The target is a Gp16 family phage-associated protein from Burkholderiaceae.

Target sequence, whose residues carry no prefix: MALKTLEEVRAEFDRCGVSVSSWAVKHGIPRNIVNGVLQGRLKGKRGHAHNAAVLLGLKDGVVNREEAREPDLCEVLPAREG

Starting antibody Fv, with heavy (H:) and light (L:) chains each numbered sequentially: VH: QVQLQESGPGLVKPSETLSLTCTVSGFSVSDYYWHWVRQAPGKGLEWLGVIYDLEYTEYNTPFTSRLTISVDTSKNQFSLKLSSVTAADTAVYYCARADDQVIDHWGQGTLVTVSS VL: EIVLTQSPDFQSVTPKEKVTITCRASQSVGRFLHWYQQKPDQSPKLLIKHASTLESGIPSRFSGSGSGTDFTLTINSLEAEDAATYYCQQNFDSPFTFGQGTKLEIK

Co-folded model of the target and the binder:
């Protein structure tokens, strides 16, 4: 899977009509952390910033959360390959 | 054995810059997020700001033009500068550590009085 | 800015009684609501994180509940040492904010 750019991720929010706030609540990540990652100001090295970067497709990594593993940005299908 | 210790002048003249340092022991400043919080005498807690990843800062709205938070990794310290102080800035100032956004350790606090 | 409003501002309480303090957020903070205890002339101490998770070393008579906008701190059987001011705090969005505080005194 190719990593996304910040511009591509922002375009997905616009295309899906999903607010950063609702996405943050759904994934259990503070809104200011999601914004900081989307602005390129937070590196996403650990914790919530890391999880946000991975879930948004900006970083390759592992998320250890009970909640969903995939973005809810109007994804048509779980793009999971076997 | 883990400690946050505020240091700096207890008295600052109006219009000058309030400058405080928090010395961290037992942890690396690189591993956590760092906050400043203050409490005016007899009042509640007021969040001032945070520094993430050693350089990304967020400040409470009234302080965006006056507040600077910075980190010195070589000394394992982080600091606060608040410019153009008035009597309204008299407070106990706390430095604090956050583990992924949750403040879980506080310094002892240091009273700073702004007076002529 | 997310405003946190605590209730009551002040309560005089008899030991062994159950105490309930509420915190209402002006908009949803999910579970990003934390409770701190501050005894006179001391630094705040974390009691409960993420609405309901008791911090290590905190007595089990303390508990928390809620999500979204309405949160409650409960002290199930008040002890004399619990006389303090209690603050809720949200870290869902910047600026982070505290409630105005609830002072508990022993009757």
């Amino acid at each position: 899977m190719a990593l996304k750019t910040l511009e591509e991720v922002r375009a997905e929010f616009d295309r899906c009509g999903v607010s950063v706030s609702s996405w943050a609540v759904k994934h259990g990540i503070p809104r200011n952390i999601v914004n900081g990652v989307l602005q390129g100001r937070l590196k996403g090295k650990r914790g919530h910033a890391h999880n946000a970067a991975v879930l948004l497709g900006l970083k390759d990594g592992v998320v250890n959360r009970e909640e969903a593993r995939e973005p809810d940005l109007c994804e048509v299908l779980p793009a999971r390959e076997g | 054995q883990v400690q946050l210790q505020e240091s700096g002048p207890g008295l600052v003249k109006p219009s000058e810059t309030l400058s405080l340092t928090c010395t961290v022991s037992g942890f690396s400043v690189s591993d956590y997020y760092w906050h400043w919080v203050r409490q005016a005498p007899g009042k509640g807690l007021e969040w001032l700001g945070v520094i993430y990843d050693l350089e990304y800062t967020e400040y409470n709205t009234p302080f965006t033009s006056r507040l600077t938070i910075s980190v010195d990794t070589s000394k394992n310290q982080f600091s606060l500068k608040l410019s153009s102080v008035t009597a309204a800035d008299t407070a106990v100032y706390y430095c604090a550590r956050a583990d992924d956004q949750v403040i879980d350790h506080w310094g002892q606090g240091t009273l700073v009085t702004v007076s002529s | 800015e997310i405003v946190l409003t605590q209730s009551p501002d002040f309560q005089s309480v008899t030991p062994k009684e159950k105490v309930t303090i509420t915190c209402r957020a002006s908009q949803s903070v999910g579970r990003f609501l934390h409770w701190y205890q501050q005894k006179p002339d001391q630094s705040p101490k974390l009691l409960i994180k993420h609405a309901s998770t008791l911090e290590s070393g905190i007595p089990s008579r303390f508990s928390g509940s809620g999500s979204g906008t309405d949160f409650t701190l409960t002290i199930n059987s008040l002890e004399a040492e619990d006389a303090a001011t209690y603050y809720c705090q949200q870290n869902f969005d910047s600026p982070f904010t505290f409630g105005q505080g609830t002072k508990l005194e022993i009757k």

All structures and binding effects here are predicted by computation, and none is measured.

What happens with H:A98→S and L:F32→Q? H:A98 makes no lasting target contact, while L:F32 rests against G28, I29, P30 and H48.

Result: The pair is predicted to be deleterious, so the starting design remains the template, the best design so far. The variant has no reliable modelled pose, but losing an aromatic ring beside P30 is a plausible cost.

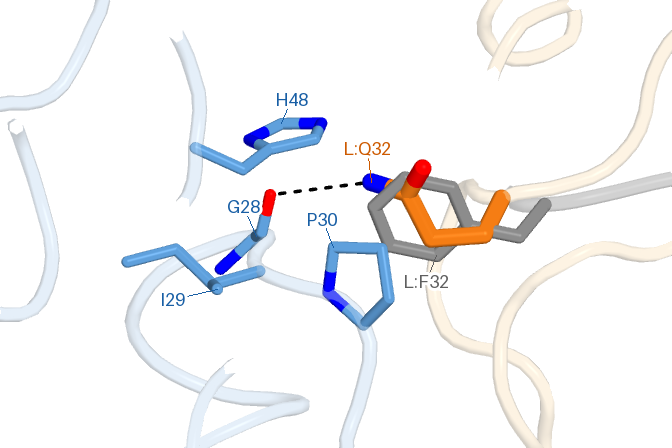
L:F32→Q beside G28, I29, P30 and H48, with the old side chain gray, the new one orange and target residues blue. These views use one predicted model apiece and draw its polar contacts as dashes; the text follows the consensus of the predictions, so the two can differ.

What about H:Y32→L with L:D93→E? H:Y32 grazes R46, while L:D93 lies against R31, forms a salt bridge with it and hydrogen-bonds to the N32 backbone.

Result: This variant is predicted to be strongly deleterious. Its placement is too uncertain to reveal new contacts. Glutamate keeps the charge but may be too long here, and the leucine could also contribute.

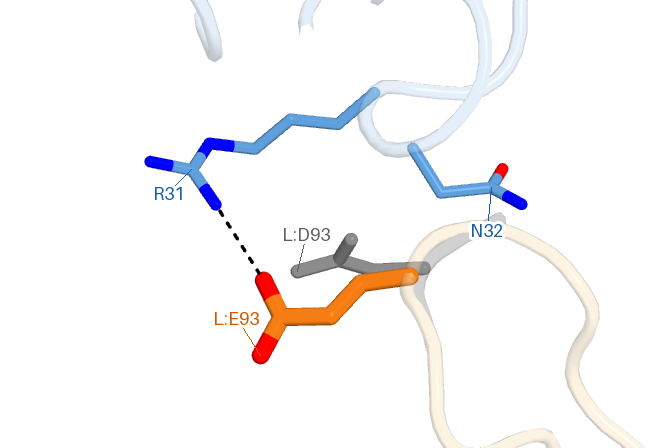
L:D93→E beside target R31 and N32.

How do those same positions, beside R46 and R31 respectively, respond to H:Y32→F and L:D93→A?

Result: The predicted effect is deleterious. H:F32 still grazes R46, but L:A93 only brushes R31, and L:S94 leaves N32. The missing salt bridge and backbone hydrogen bond are the likely cost.

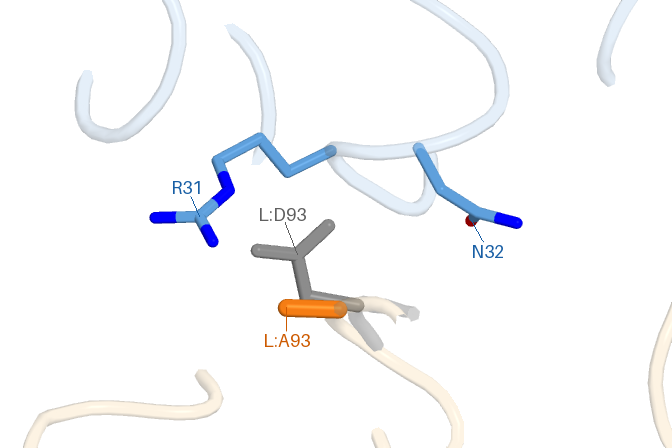
L:D93→A beside target R31 and N32.

What follows from H:Y33→D and H:D53→E? Both original residues only skim R46, and H:D53 also brushes L42 and K43.

Result: The pair is predicted to be beneficial, and this variant becomes the template. H:D33 forms a salt bridge with R46. H:E53 lies against L42, K43 and K45 and hydrogen-bonds to the backbone of K43, G44 and K45. H:Y32 gains a backbone hydrogen bond to R46, while L:F32 loses H48. Well-placed carboxylates probably suit this basic loop, though neither edit is tested alone.

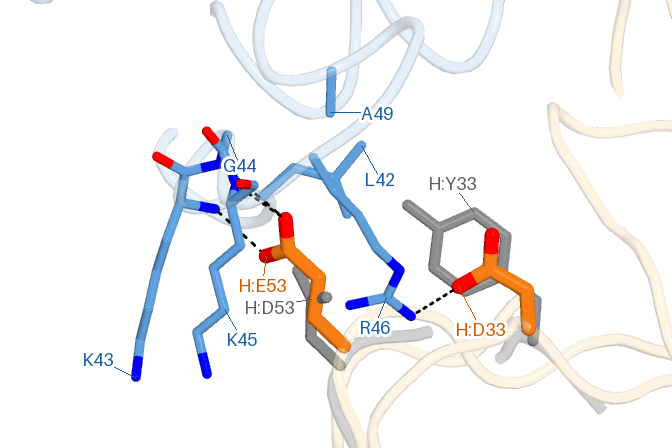
H:D53→E and H:Y33→D beside target residues L42 to R46.

Where do H:D31→N and H:E53→S lead? The H:D31 backbone bonds to R46, and H:E53 holds the backbone from K43 to K45.

Result: A strongly deleterious effect is predicted. Both new residues merely graze R46. H:Y56 gains a hydrogen bond to R41, but H:S30 loses its bond to R46 and L:S94 leaves N32. Serine presumably lacks the reach and charge to hold the loop.

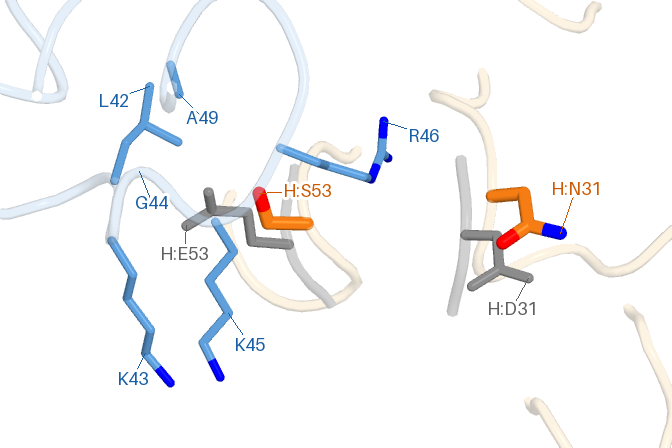
H:E53→S and H:D31→N beside target residues L42 to R46.

What do H:Y56→W and L:F96→Q do? In the template, H:Y56 lies against G36, R41 and L42, and L:F96 against N32.

Result: Together they are predicted to be deleterious. H:W56 keeps the same neighbors, but L:Q96 hardly reaches N32. L:D93 and L:S94 also lose their N32 contacts, and L:F92 loses A24. A looser light-chain fit seems to outweigh new heavy-chain contacts with G47 and H48.

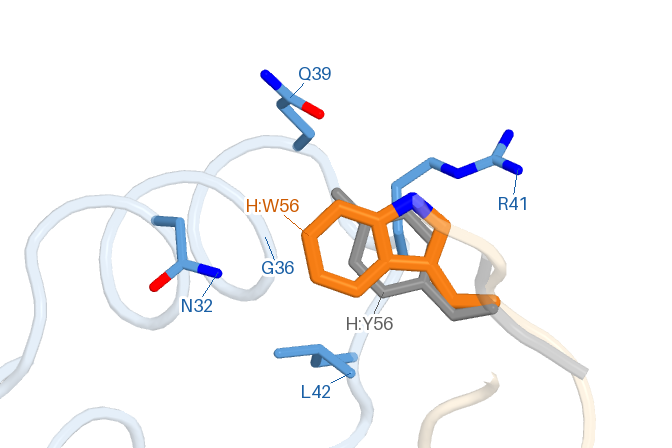
H:Y56→W near target G36, R41 and L42.

What if H:E53→Q accompanies L:R31→G? H:E53 bonds to the loop backbone, while L:R31 has no stable target contact.

Result: The prediction is strongly deleterious. H:Q53 only skims R46, and H:D31, H:Y32 and H:D33 lose their bonds to that arginine, although H:Y56 gains one to R41. Glutamine matches glutamate in length, which suggests that charge matters, but the glycine may have its own cost.

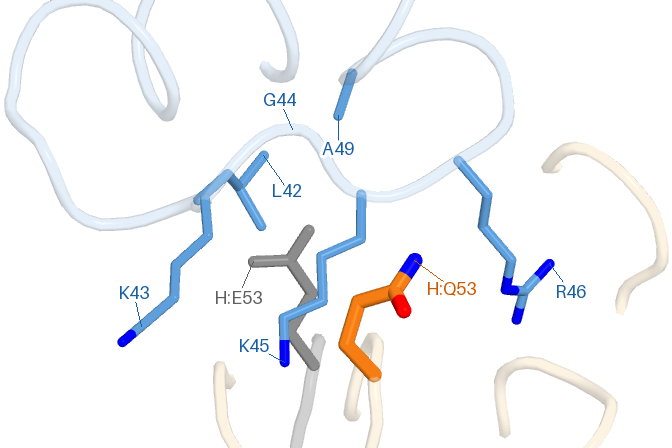
H:E53→Q beside target residues L42 to R46.

How does H:D100→P fare with L:D93→S? H:D100 now lightly touches G47 and H48, and L:D93 engages R31 and the N32 backbone.

Result: These edits are predicted to be strongly deleterious. H:P100 sits against G47, L:S93 hydrogen-bonds to R31, and L:S94 leaves N32. A neutral hydroxyl is probably a poor substitute for the carboxylate, and proline may also constrain CDR-H3.

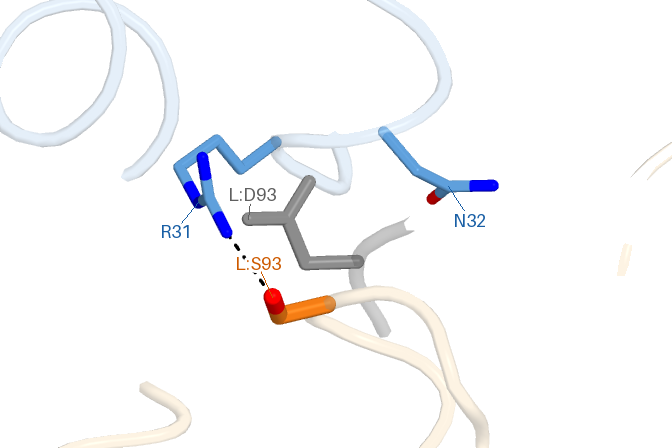
L:D93→S beside target R31 and N32.

What comes of H:Y56→L and L:F92→V? H:Y56 meets G36, R41 and L42. L:F92 covers A24, V25, P30 and R31, and its backbone bonds to those of R31 and N32.

Result: The variant is predicted to be strongly deleterious. No trustworthy pose emerges, so it is only an inference that smaller side chains cannot cover the surfaces these rings do.

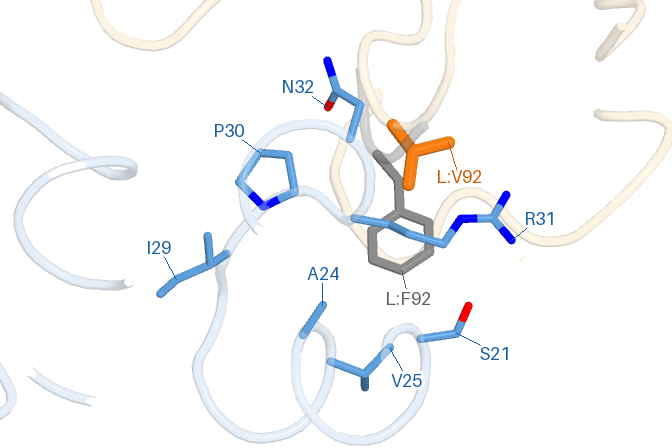
L:F92→V near target A24, V25, P30, R31 and N32.

What is the effect of H:E53→D with L:R31→S? H:E53 reaches the backbone from K43 to K45, whereas L:R31 has no consistent partner on the target.

Result: It is predicted to be deleterious. H:D53 trades the backbone bonds for a salt bridge with R46, while H:S30 loses its bond to R46 and H:E55 its salt bridge with K43. Aspartate has the charge but apparently not the reach.

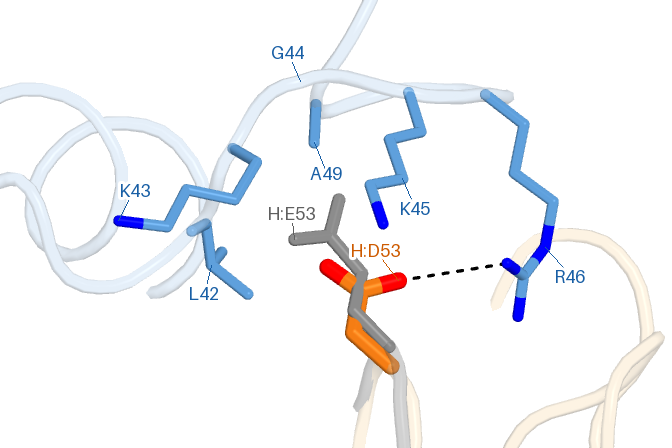
H:E53→D beside target residues L42 to R46.

And H:E55→R with L:D93→E? The existing residues form salt bridges with K43 and R31, respectively.

Result: A strongly deleterious outcome is predicted, with no dependable pose. Arginine may be repelled by K43. L:D93→E again appears in a poor variant, though never on its own.

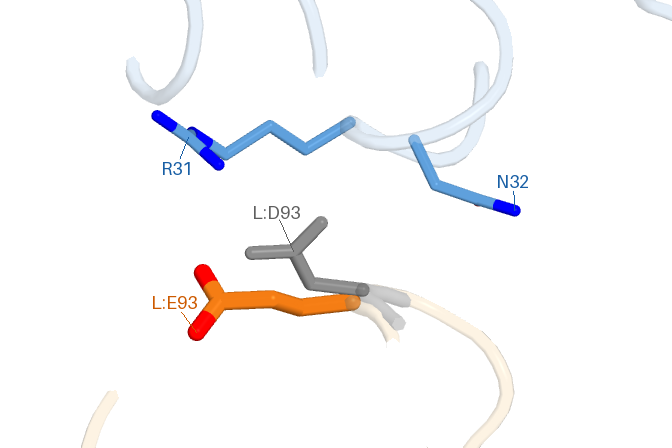
L:D93→E with target R31 and N32.

How does the template take H:Y52→K and H:D100→Y? H:Y52 hydrogen-bonds to N32 and rests on I33 and L42, while H:D100 brushes G47 and H48.

Result: The combination is predicted to be beneficial, and both edits enter the template. H:Y100 lies against G47, H48 and E66, while H:K52 retains only L42. H:Q101 gains a hydrogen bond to N32 but leaves H48, H:S30 loses its bond to R46, and L:F96 leaves N32. The new ring's broader coverage may outweigh these losses.

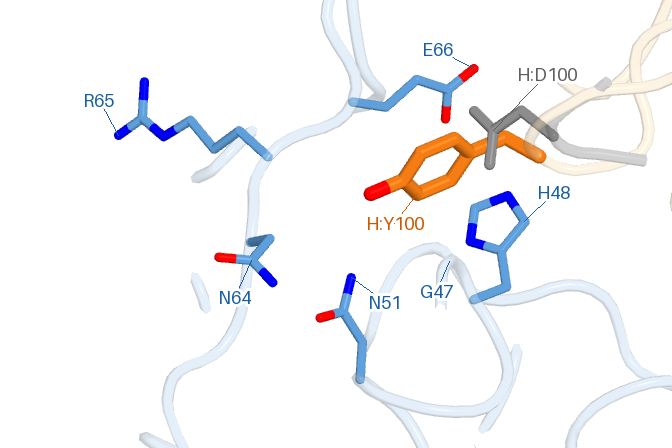
H:D100→Y near target G47, H48, N64 and E66.

What about H:D33→F with H:Y100→D? H:D33 pairs with R46, and H:Y100 covers G47, H48 and E66.

Result: This pair is predicted to be deleterious. H:F33 touches I33, and H:D100 contacts G47 and H48, bonding to the latter's backbone. H:Y32 loses its bond to R46, as H:E58 and L:D93 lose theirs to N32. Giving up the salt bridge and the tyrosine's reach could both contribute.

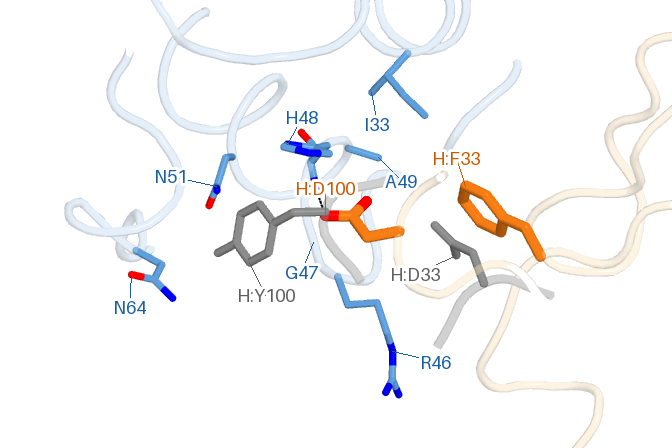
H:Y100→D and H:D33→F near target I33, R46, G47 and H48.

What do H:K52→Y and H:Q101→N bring? H:K52 touches L42, while H:Q101 rests on P30 and I33 and hydrogen-bonds to N32.

Result: They are predicted to be beneficial and give a new template. H:Y52 recovers I33 and its hydrogen bond to N32, and L:F96 returns to N32. H:N101 keeps the glutamine's contacts. The restored tyrosine is the more visible explanation, but the two edits are not separated.

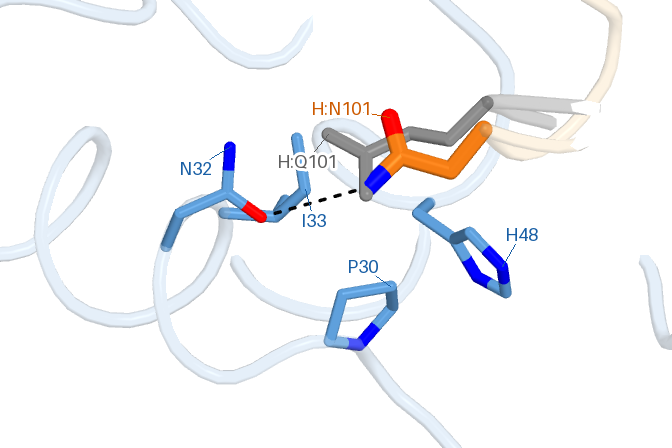
H:Q101→N near target P30, N32, I33 and H48.

What happens when H:E53→D is paired with L:S94→D? H:E53 lies along L42, K43 and K45 and bonds to the backbone from K43 to K45, while L:S94 rests against N32.

Result: The pair is predicted to be strongly deleterious, leaving the template unchanged. H:D53 touches K45 and forms a salt bridge with R46, but the backbone bonds are gone. L:D94 stays against N32 and adds a hydrogen bond to it, while H:E58 and L:F96 no longer fit closely against that residue. Aspartate again seems too short to hold the basic loop, and the new charge beside N32 may unsettle its neighbors.

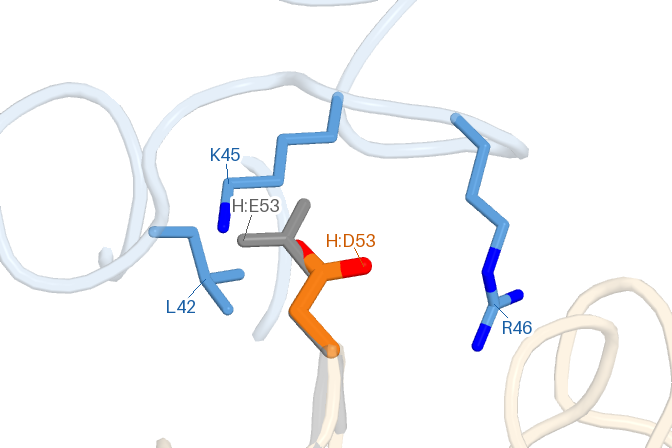
H:E53→D beside target L42, K45 and R46, with the old binder superimposed on the new pose.

The best design overall is the template reached with H:K52→Y and H:Q101→N, and it is predicted to be far better than the start. Relative to the starting sequence, it carries H:Y33→D, H:D53→E, H:D100→Y and H:Q101→N.

Final sequence: VH: QVQLQESGPGLVKPSETLSLTCTVSGFSVSDYDWHWVRQAPGKGLEWLGVIYELEYTEYNTPFTSRLTISVDTSKNQFSLKLSSVTAADTAVYYCARADYNVIDHWGQGTLVTVSS VL: EIVLTQSPDFQSVTPKEKVTITCRASQSVGRFLHWYQQKPDQSPKLLIKHASTLESGIPSRFSGSGSGTDFTLTINSLEAEDAATYYCQQNFDSPFTFGQGTKLEIK

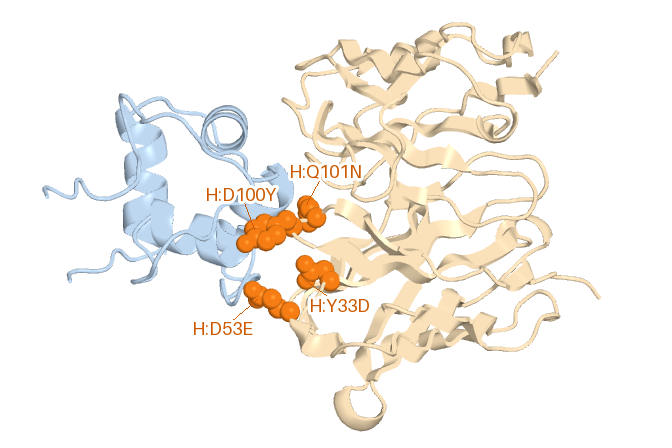
The final complex, with the target pale blue, the binder pale orange and side chains that differ from the start as orange spheres.

What, then, does this target want? Along its basic loop from K43 to R46, the predictions favor carefully placed acids: H:D33 for R46, H:E55 for K43, and H:E53 with both the length and the charge to hold the backbone. The binder's own backbone, from H:S30 to H:Y32, also engages R46.

Around R31 and N32, they favor the short acid L:D93 and hydrogen-bonding side chains at H:Y52, H:E58 and H:N101, with L:S94 and L:F96 fitting against N32. Aromatic rings cover the neighboring surfaces: L:F32 and L:F92 around P30, H:Y52 and H:Y56 at L42, and H:Y100 across G47, H48 and E66. In the final model, H:Y100 also hydrogen-bonds to H48 and the N64 backbone, and L:H50 to E66.

The predictions disfavor variants that shorten or neutralize H:E53, replace L:D93, reverse the charge of H:E55 or remove the light chain's contacting phenylalanines. Because every variant pairs two edits, each single-position preference remains an inference.